# Tuning an antibody against an Lcl C-terminal domain

The surface this antibody covered was made mostly of two loops and the strands beside them, with exposed aromatic rings, prolines and polar groups. It belonged to an Lcl C-terminal domain-containing protein from Xanthomonadales.

Target: MLTLKIHPEGTVDIGIDSPAAGITVSAPAPLLPPKLEWSATLCDGKSVDYAAAEKACAALGEGWRLPTRMELESILDLTRHNPAIDTVRFPDTKSDWYWTSTPCSWAPSCAWIVSFDRGDAGHNDRYGKACVRAVRVVSAGQ

Starting antibody Fv: VH: QVQLKESGPGILQPSQTLSLTCSFSGFSLSKVGTLISWIRQPSGKGLEWLAHINWQDNKVYNPSLKSRLKISKDTSNNQVFLKITSVDTADTATYYCVQPKEHYWGQGTSVTVSS VL: DIVLTQSPGSLAVSLGQRATISCRASESLLYDGDNYLHWYQQKPGQPPKLLIYRASNRASGIPDRFSGSGSRTDFTLTINPVEADDVATYYCQQRYEPPLTFGAGTKLEIK

Computed backbone of the complex, before any changes:
């Protein structure tokens, strides 16, 4: 007989009542997504190479970095364009390509970029140029 | 279908400038993320990467040769150019142009620097 | 510059047997869980042909008798079983950082 007990904090106890074994499985609570803090567009809105982008993020202080592709795509608003973002939250977003830290599948000297014109993804050589927005984890998911 | 074809002088003398052209079809250097590389191979020897140029006109050179290399493109005519100044016999090789992801190589053009 | 050292320089293998080619990098090629080491096959008079990308992934159209393995600095190309069509020179290449560099090559022959 399979039993399930769900606790108010989200943990789940799974019990299996079997003649061969009394197996109890406890699944951990689902991890909440980390809360992210976003900078303004850096470098006065100018496109810079990847090394300069990393330096600009680091200059903001501890924990600041380039976002992953998934992180940066999470602030796209595909119901908008030019820029494809909530401009109340992000009023200084350029309708241009922004760096991510996600490497291309064929070379780490190349990274993904995300367009805030229409929300496209692309990739660029790290000596090429793109705009910069930093991210920081404020708290691990609760 | 992607195709690349190299052309060059065949034979030249030391101290001259080697000029190479890569003519390609099936893609455009105006498309985000595209690039073209030049690679050479002396006869019976290994491969040496020289340079690449990307869709933003960004250029990266092999540092051992950087002072002698110039790469450029003509996006509207689907061409990429490589110049190597002050050639000597060590520059004798087959020269290839290569589309990103290394799937598409030209047939190569043979260059001999003879005294 | 990242130096790739291939061994052996040449290799003679009987039809139907296993061939093993080594490539050692002077620096780790591991980035974000992937190793940026590639293997090429080159037959005389032809440009190189991609066999394996990112250490272990076969390129489109490459038979499964070609396999790659290894991580960080030590990589292996295995051809098993060897067929007559495999007579060629094999090169490893790193695409970890410019300048992009190649191994010196391993010439495979049938004995």

H: and L: mark the antibody's heavy and light chains, each numbered sequentially, and unprefixed residues are the target's. Nothing was measured in a lab: structures were predicted, and each effect was judged by a computed interface score. Every candidate was built on, and compared with, the best design so far, called the template.

## 1. H:Val60 and L:Arg95

Mutating H:Val60 to Thr and L:Arg95 to Thr was predicted to diminish binding sharply. The valine had rested against Tyr127, while the arginine only grazed the Trp106–Ser109 loop. The candidate could not be placed reliably, so the cause stayed unclear.

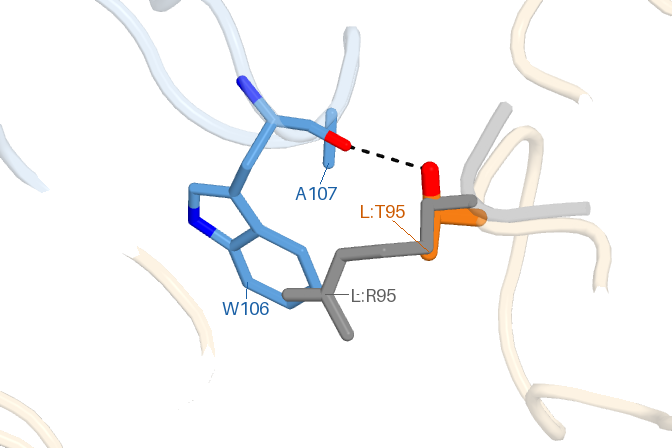
L:Arg95 to Thr near Trp106 and Ala107, with the old side chain gray, the new one orange and target residues blue. Only one of the repeated predictions is pictured each time, with dashes for its possible hydrogen bonds; the text follows the consensus of the predictions, so the two can differ.

## 2. H:Asn58 and L:Arg95

With H:Asn58 to Ser and L:Arg95 to Asn, the candidate was predicted to bind better and became the template. H:Ser58 hydrogen-bonded to the Tyr127 backbone, and H:Asn54 took over the bond to Asp125. L:Asn95 bonded to the Trp106 backbone and, through its own backbone, to Ser109. Short polar side chains may have suited these exposed backbone groups.

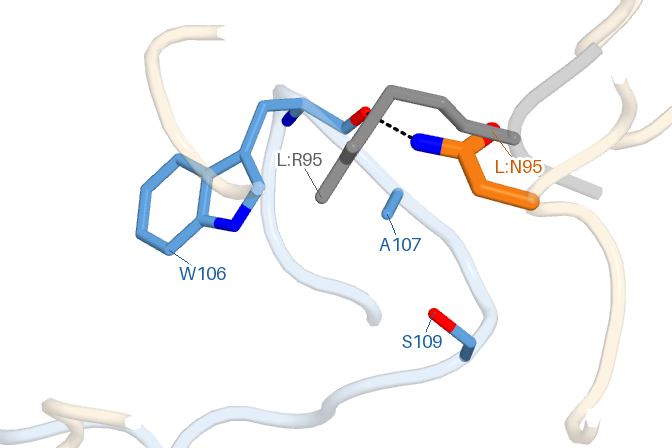
L:Arg95 to Asn beside Trp106, Ala107 and Ser109.

## 3. H:Val32 and L:Pro98

H:Val32 to Ser with L:Pro98 to Thr was inferior by the score. The threonine kept contact with Tyr127 and added a hydrogen bond, but the serine gave up the valine's packing on Trp97. Losing that nonpolar cover, along with several contacts elsewhere, plausibly outweighed the new bond.

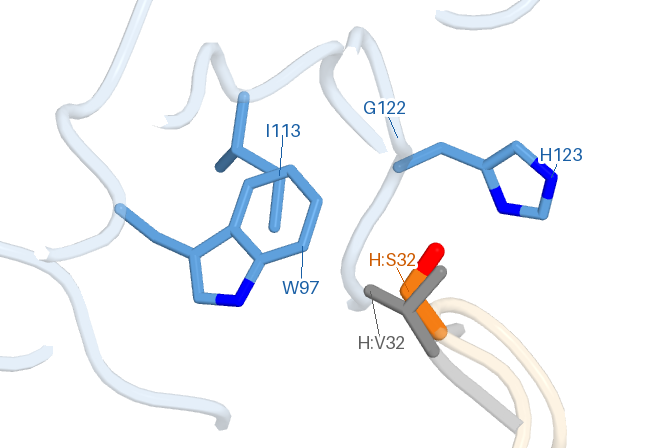
H:Val32 to Ser with Trp97, Ile113, Gly122 and His123.

## 4. H:Ser58 and L:Tyr36

Predicted binding fell steeply after H:Ser58 to Gly and L:Tyr36 to Arg. Glycine lost the bond to the Tyr127 backbone. The tyrosine ring had lain against Trp106, Ala107 and Pro108, whereas arginine merely brushed the loop, probably a poor substitute on that largely nonpolar patch.

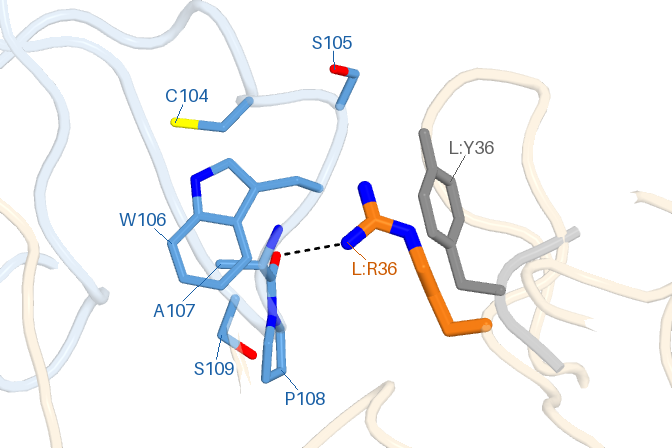
L:Tyr36 to Arg along the loop from Cys104 to Ser109.

## 5. H:Thr34 and L:Leu100

H:Thr34 to Val and L:Leu100 to Tyr were together predicted to boost binding, and both were carried forward. Neither original residue held the target steadily, nor did the new valine. The longer tyrosine hydrogen-bonded to Ser109, while L:Asn95 lost its bond there. That new reach was a plausible, though unisolated, source of the gain.

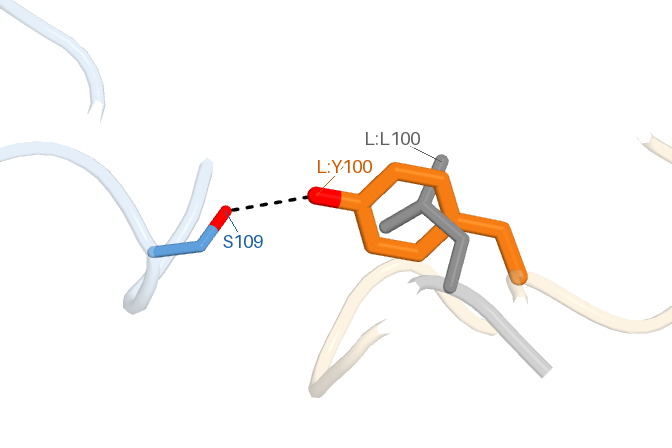
L:Leu100 to Tyr next to Ser109.

## 6. H:Lys101 and L:Arg54

The candidate carrying H:Lys101 to Ile and L:Arg54 to Asn was predicted to bind worse. Isoleucine still touched Trp106 but lost the lysine's packing and hydrogen bond with His123, suggesting a need for length and a polar tip. L:Asn54 retained the bond to the Ser105 backbone, without the packing.

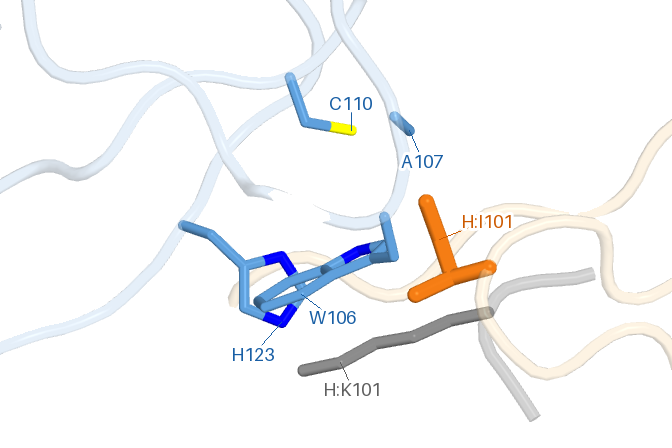
H:Lys101 to Ile among Trp106, Ala107, Cys110 and His123.

## 7. H:Asn54 and L:Arg54

H:Asn54 to Tyr plus L:Arg54 to Gln proved far inferior by the score. The asparagine had bonded to both Asn124 and Asp125. Tyrosine kept Asp125 and reached Trp106, Cys110 and His123, but the antibody shifted, perhaps to accommodate the ring. H:Val32 left Trp97, H:Trp55 lost its Asn124 bond, and L:Gln54 made no stable contact.

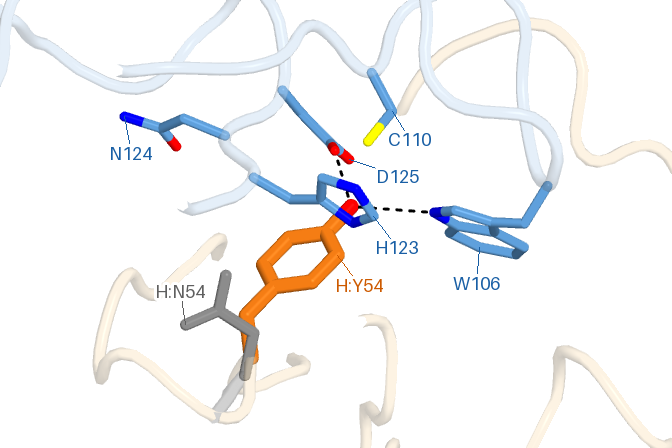
H:Asn54 to Tyr with Trp106, Cys110 and His123–Asp125, the old binder overlaid on the new pose.

## 8. H:Asn54 and L:Asp32

Changing H:Asn54 to Gly and L:Asp32 to Glu was predicted to diminish binding. Glutamate touched Pro103 just as aspartate had. Glycine forfeited the bonds to Asn124 and Asp125, the likelier cost, and H:Ser58 switched its bond from the Tyr127 backbone to Asp125.

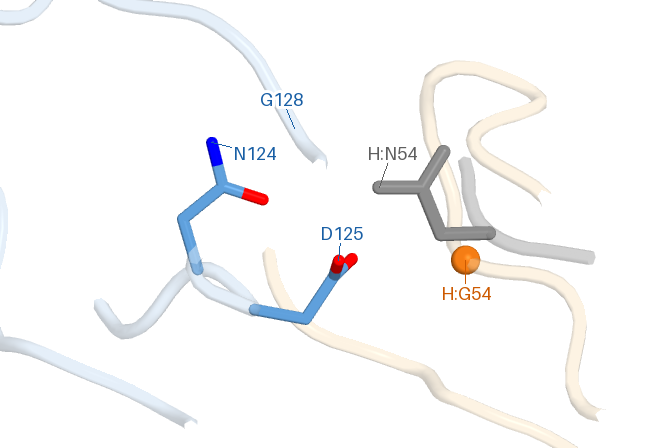
H:Asn54 to Gly near Asn124, Asp125 and Gly128.

## 9. H:Ser58 and H:Val60

Returning H:Ser58 to Asn while mutating H:Val60 to Leu gave a candidate predicted to bind much worse. Asparagine lay against Gly128 without the serine's backbone bond, and leucine still met Tyr127. Two larger neighbours may have crowded this loop, though the contacts did not fully explain so large a drop.

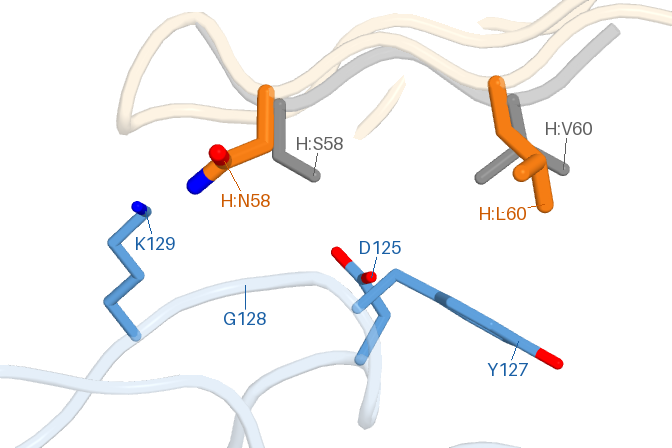
H:Ser58 to Asn and H:Val60 to Leu beside Asp125 and Tyr127–Lys129.

## 10. H:Gly33 and H:Ser58

By the score, H:Gly33 to Thr with H:Ser58 to His was greatly inferior. Glycine had bonded backbone to backbone with His123; threonine also bonded there and pressed against Trp97 and Gly122. Histidine replaced the serine's bond with packing on Tyr127. H:Val32 lost Trp97 and H:Val60 lost Tyr127, suggesting that the added bulk displaced existing contacts.

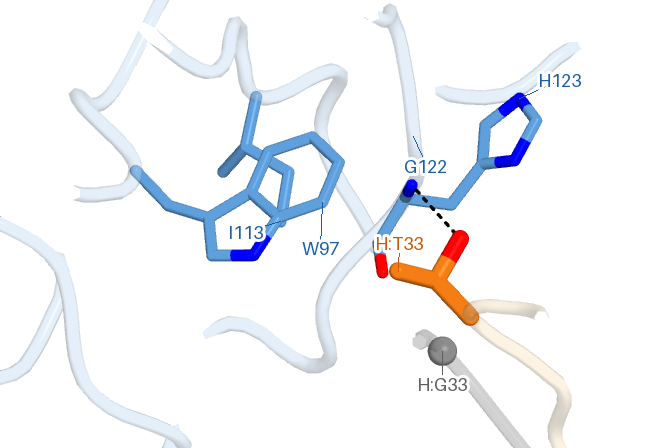
H:Gly33 to Thr with Trp97, Ile113, Gly122 and His123.

## 11. H:Val60 and L:Tyr31

A large loss of binding was predicted for H:Val60 to Met with L:Tyr31 to Val. In the template, H:Val60 met Tyr127, while the tyrosine covered Pro103 and Pro108 and bonded to Arg126. A short valine would struggle to span those prolines, but no trustworthy complex emerged to show it.

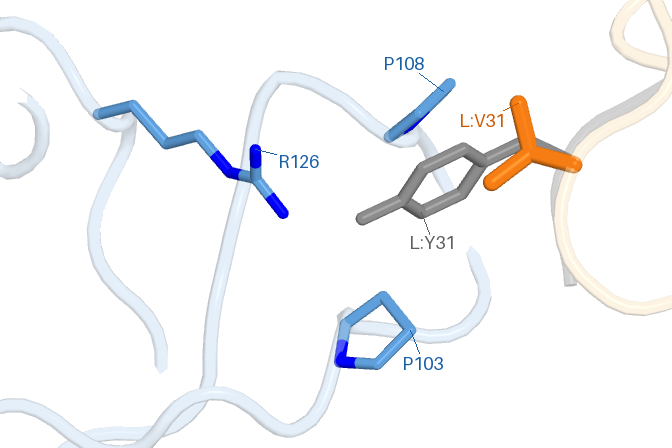
L:Tyr31 to Val near Pro103, Pro108 and Arg126, the variant overlaid on the earlier design's pose.

## 12. L:Tyr31 and L:Tyr36

L:Tyr31 to His and L:Tyr36 to Phe left predicted binding about unchanged, and the template stayed. Histidine covered both prolines without bonding to Arg126, and phenylalanine preserved the packing on Trp106–Pro108, although L:Asp32 lost Pro103. The rings apparently mattered more than their hydroxyls.

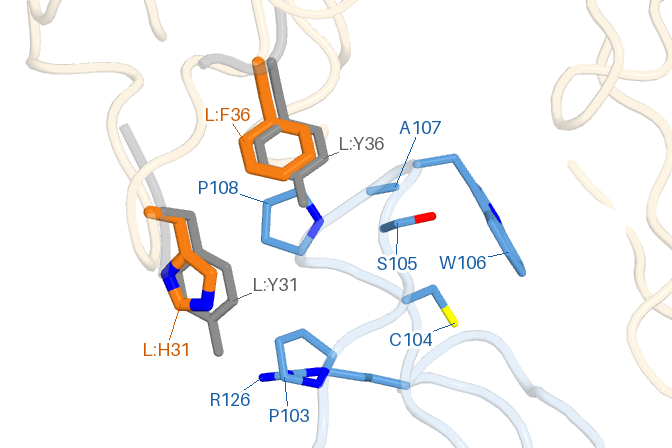
L:Tyr31 to His and L:Tyr36 to Phe with Pro103–Pro108 and Arg126.

## 13. H:Lys31 and L:Arg54

H:Lys31 to Asp with L:Arg54 to Pro was superior by the score and became the template. Neither residue at H:31 held the target, and proline surrendered the arginine's bond and packing at Ser105. L:Tyr36 gained a bond to the Cys104 backbone, while H:Gly33 lost its His123 bond. These contacts did not clearly explain the gain; reduced positive charge or a stiffer loop might have contributed.

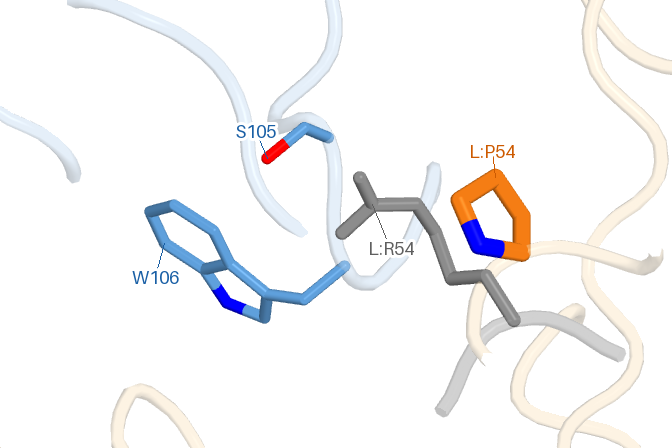
L:Arg54 to Pro beside Ser105 and Trp106.

## 14. L:Tyr31 and L:Asn95

Mutating both L:Tyr31 and L:Asn95 to Phe was predicted to weaken binding. L:Phe31 kept Pro103 but lost Pro108. L:Phe95 met Pro108 where asparagine had touched Ala107, and its backbone bonded to Ser109. The extra ring may have competed with L:31 for the same proline.

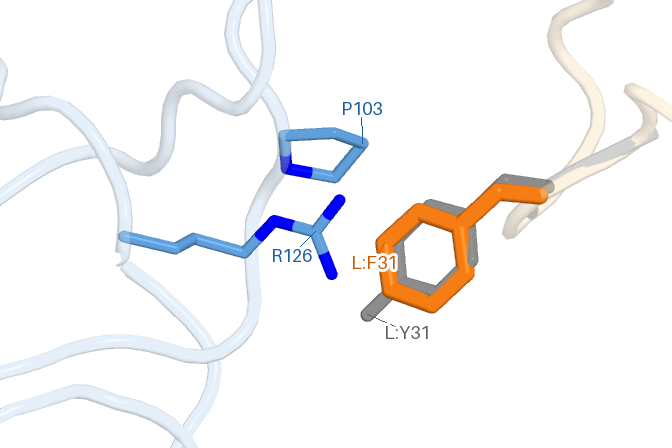
L:Tyr31 to Phe with Pro103 and Arg126, the old binder overlaid on the new pose.

## 15. H:Gly33 and L:Tyr36

The pairing of H:Gly33 to Ala and L:Tyr36 to Trp was predicted to bind far worse. Alanine pressed on His123, which glycine had only skimmed, and H:Asn54 stopped packing against Asp125. Tryptophan touched Ser105 but lost the tyrosine's Cys104 bond and its hold on Trp106–Pro108. Either enlargement could have disturbed the fit.

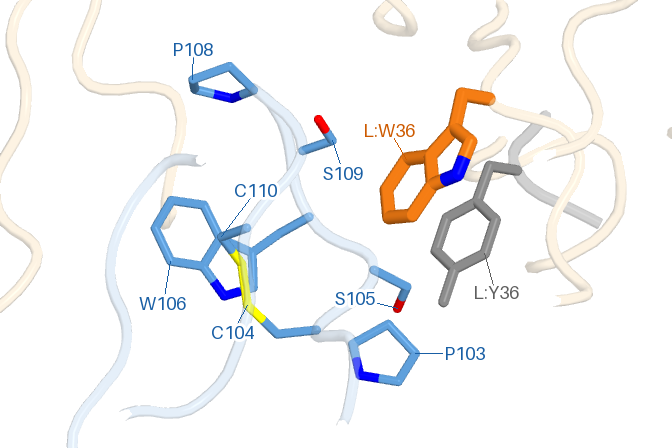
L:Tyr36 to Trp among Pro103–Trp106 and Pro108–Cys110.

## 16. L:Asp32 and L:Tyr36

L:Asp32 to Trp with L:Tyr36 to Trp was inferior by the score. L:Trp32 touched Pro103 as aspartate had. This time L:Trp36 kept the packing on Trp106–Pro108, but again lacked the Cys104 bond. The larger rings found no new partners, and the milder loss hinted that H:Ala33 had added to the previous candidate's drop.

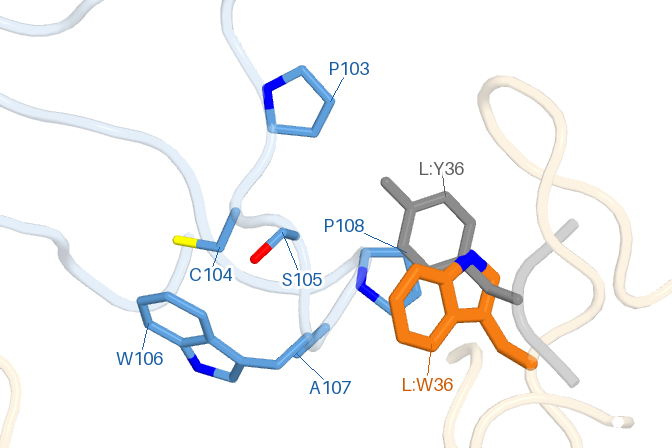
L:Tyr36 to Trp along the loop from Pro103 to Pro108.

## The resulting design

Candidate 13 was the best overall, with a confidently modelled interface, and was predicted to bind far better than the start. It carried H:Lys31 to Asp, H:Thr34 to Val, H:Asn58 to Ser, L:Arg54 to Pro, L:Arg95 to Asn and L:Leu100 to Tyr.

Final sequence: VH: QVQLKESGPGILQPSQTLSLTCSFSGFSLSDVGVLISWIRQPSGKGLEWLAHINWQDSKVYNPSLKSRLKISKDTSNNQVFLKITSVDTADTATYYCVQPKEHYWGQGTSVTVSS VL: DIVLTQSPGSLAVSLGQRATISCRASESLLYDGDNYLHWYQQKPGQPPKLLIYPASNRASGIPDRFSGSGSRTDFTLTINPVEADDVATYYCQQNYEPPYTFGAGTKLEIK

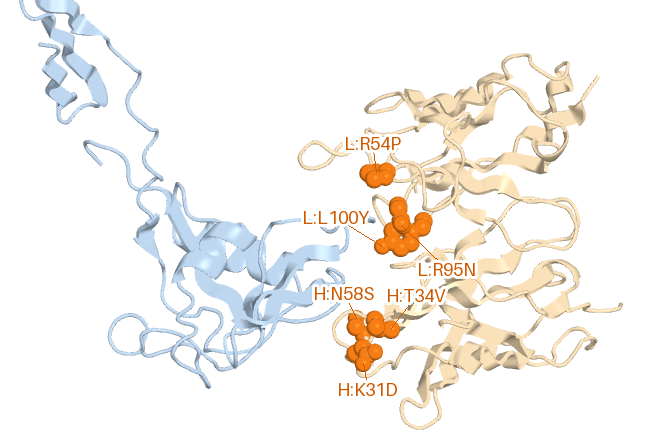
The final complex, target pale blue and binder pale orange, with side chains that differ from the start as orange spheres.

## What the predictions favored

Mutations came in pairs, so preferences at single positions remained inferences.

Against the Pro103–Ser109 loop, the predictions favored moderate-sized rings at L:31 and L:36, asparagine at L:95, and a tyrosine at L:100 reaching Ser109. A long, polar-tipped H:Lys101 linked Trp106 to His123. Arginine was dispensable at L:54.

Along Asn124–Lys129, they favored hydrogen bonding from H:Asn54 and a small H:Ser58, supported by the unvaried H:Trp55 and H:Gln56. Compact nonpolar residues suited the target's aromatics: H:Val32 on Trp97, and H:Val60 and L:Pro98 on Tyr127.

The changes to avoid were a side chain at H:Gly33, extra bulk at H:54, H:58 or H:60, glycine at H:54 or H:58, and arginine or tryptophan at L:36. New contacts tended not to pay when they displaced established ones.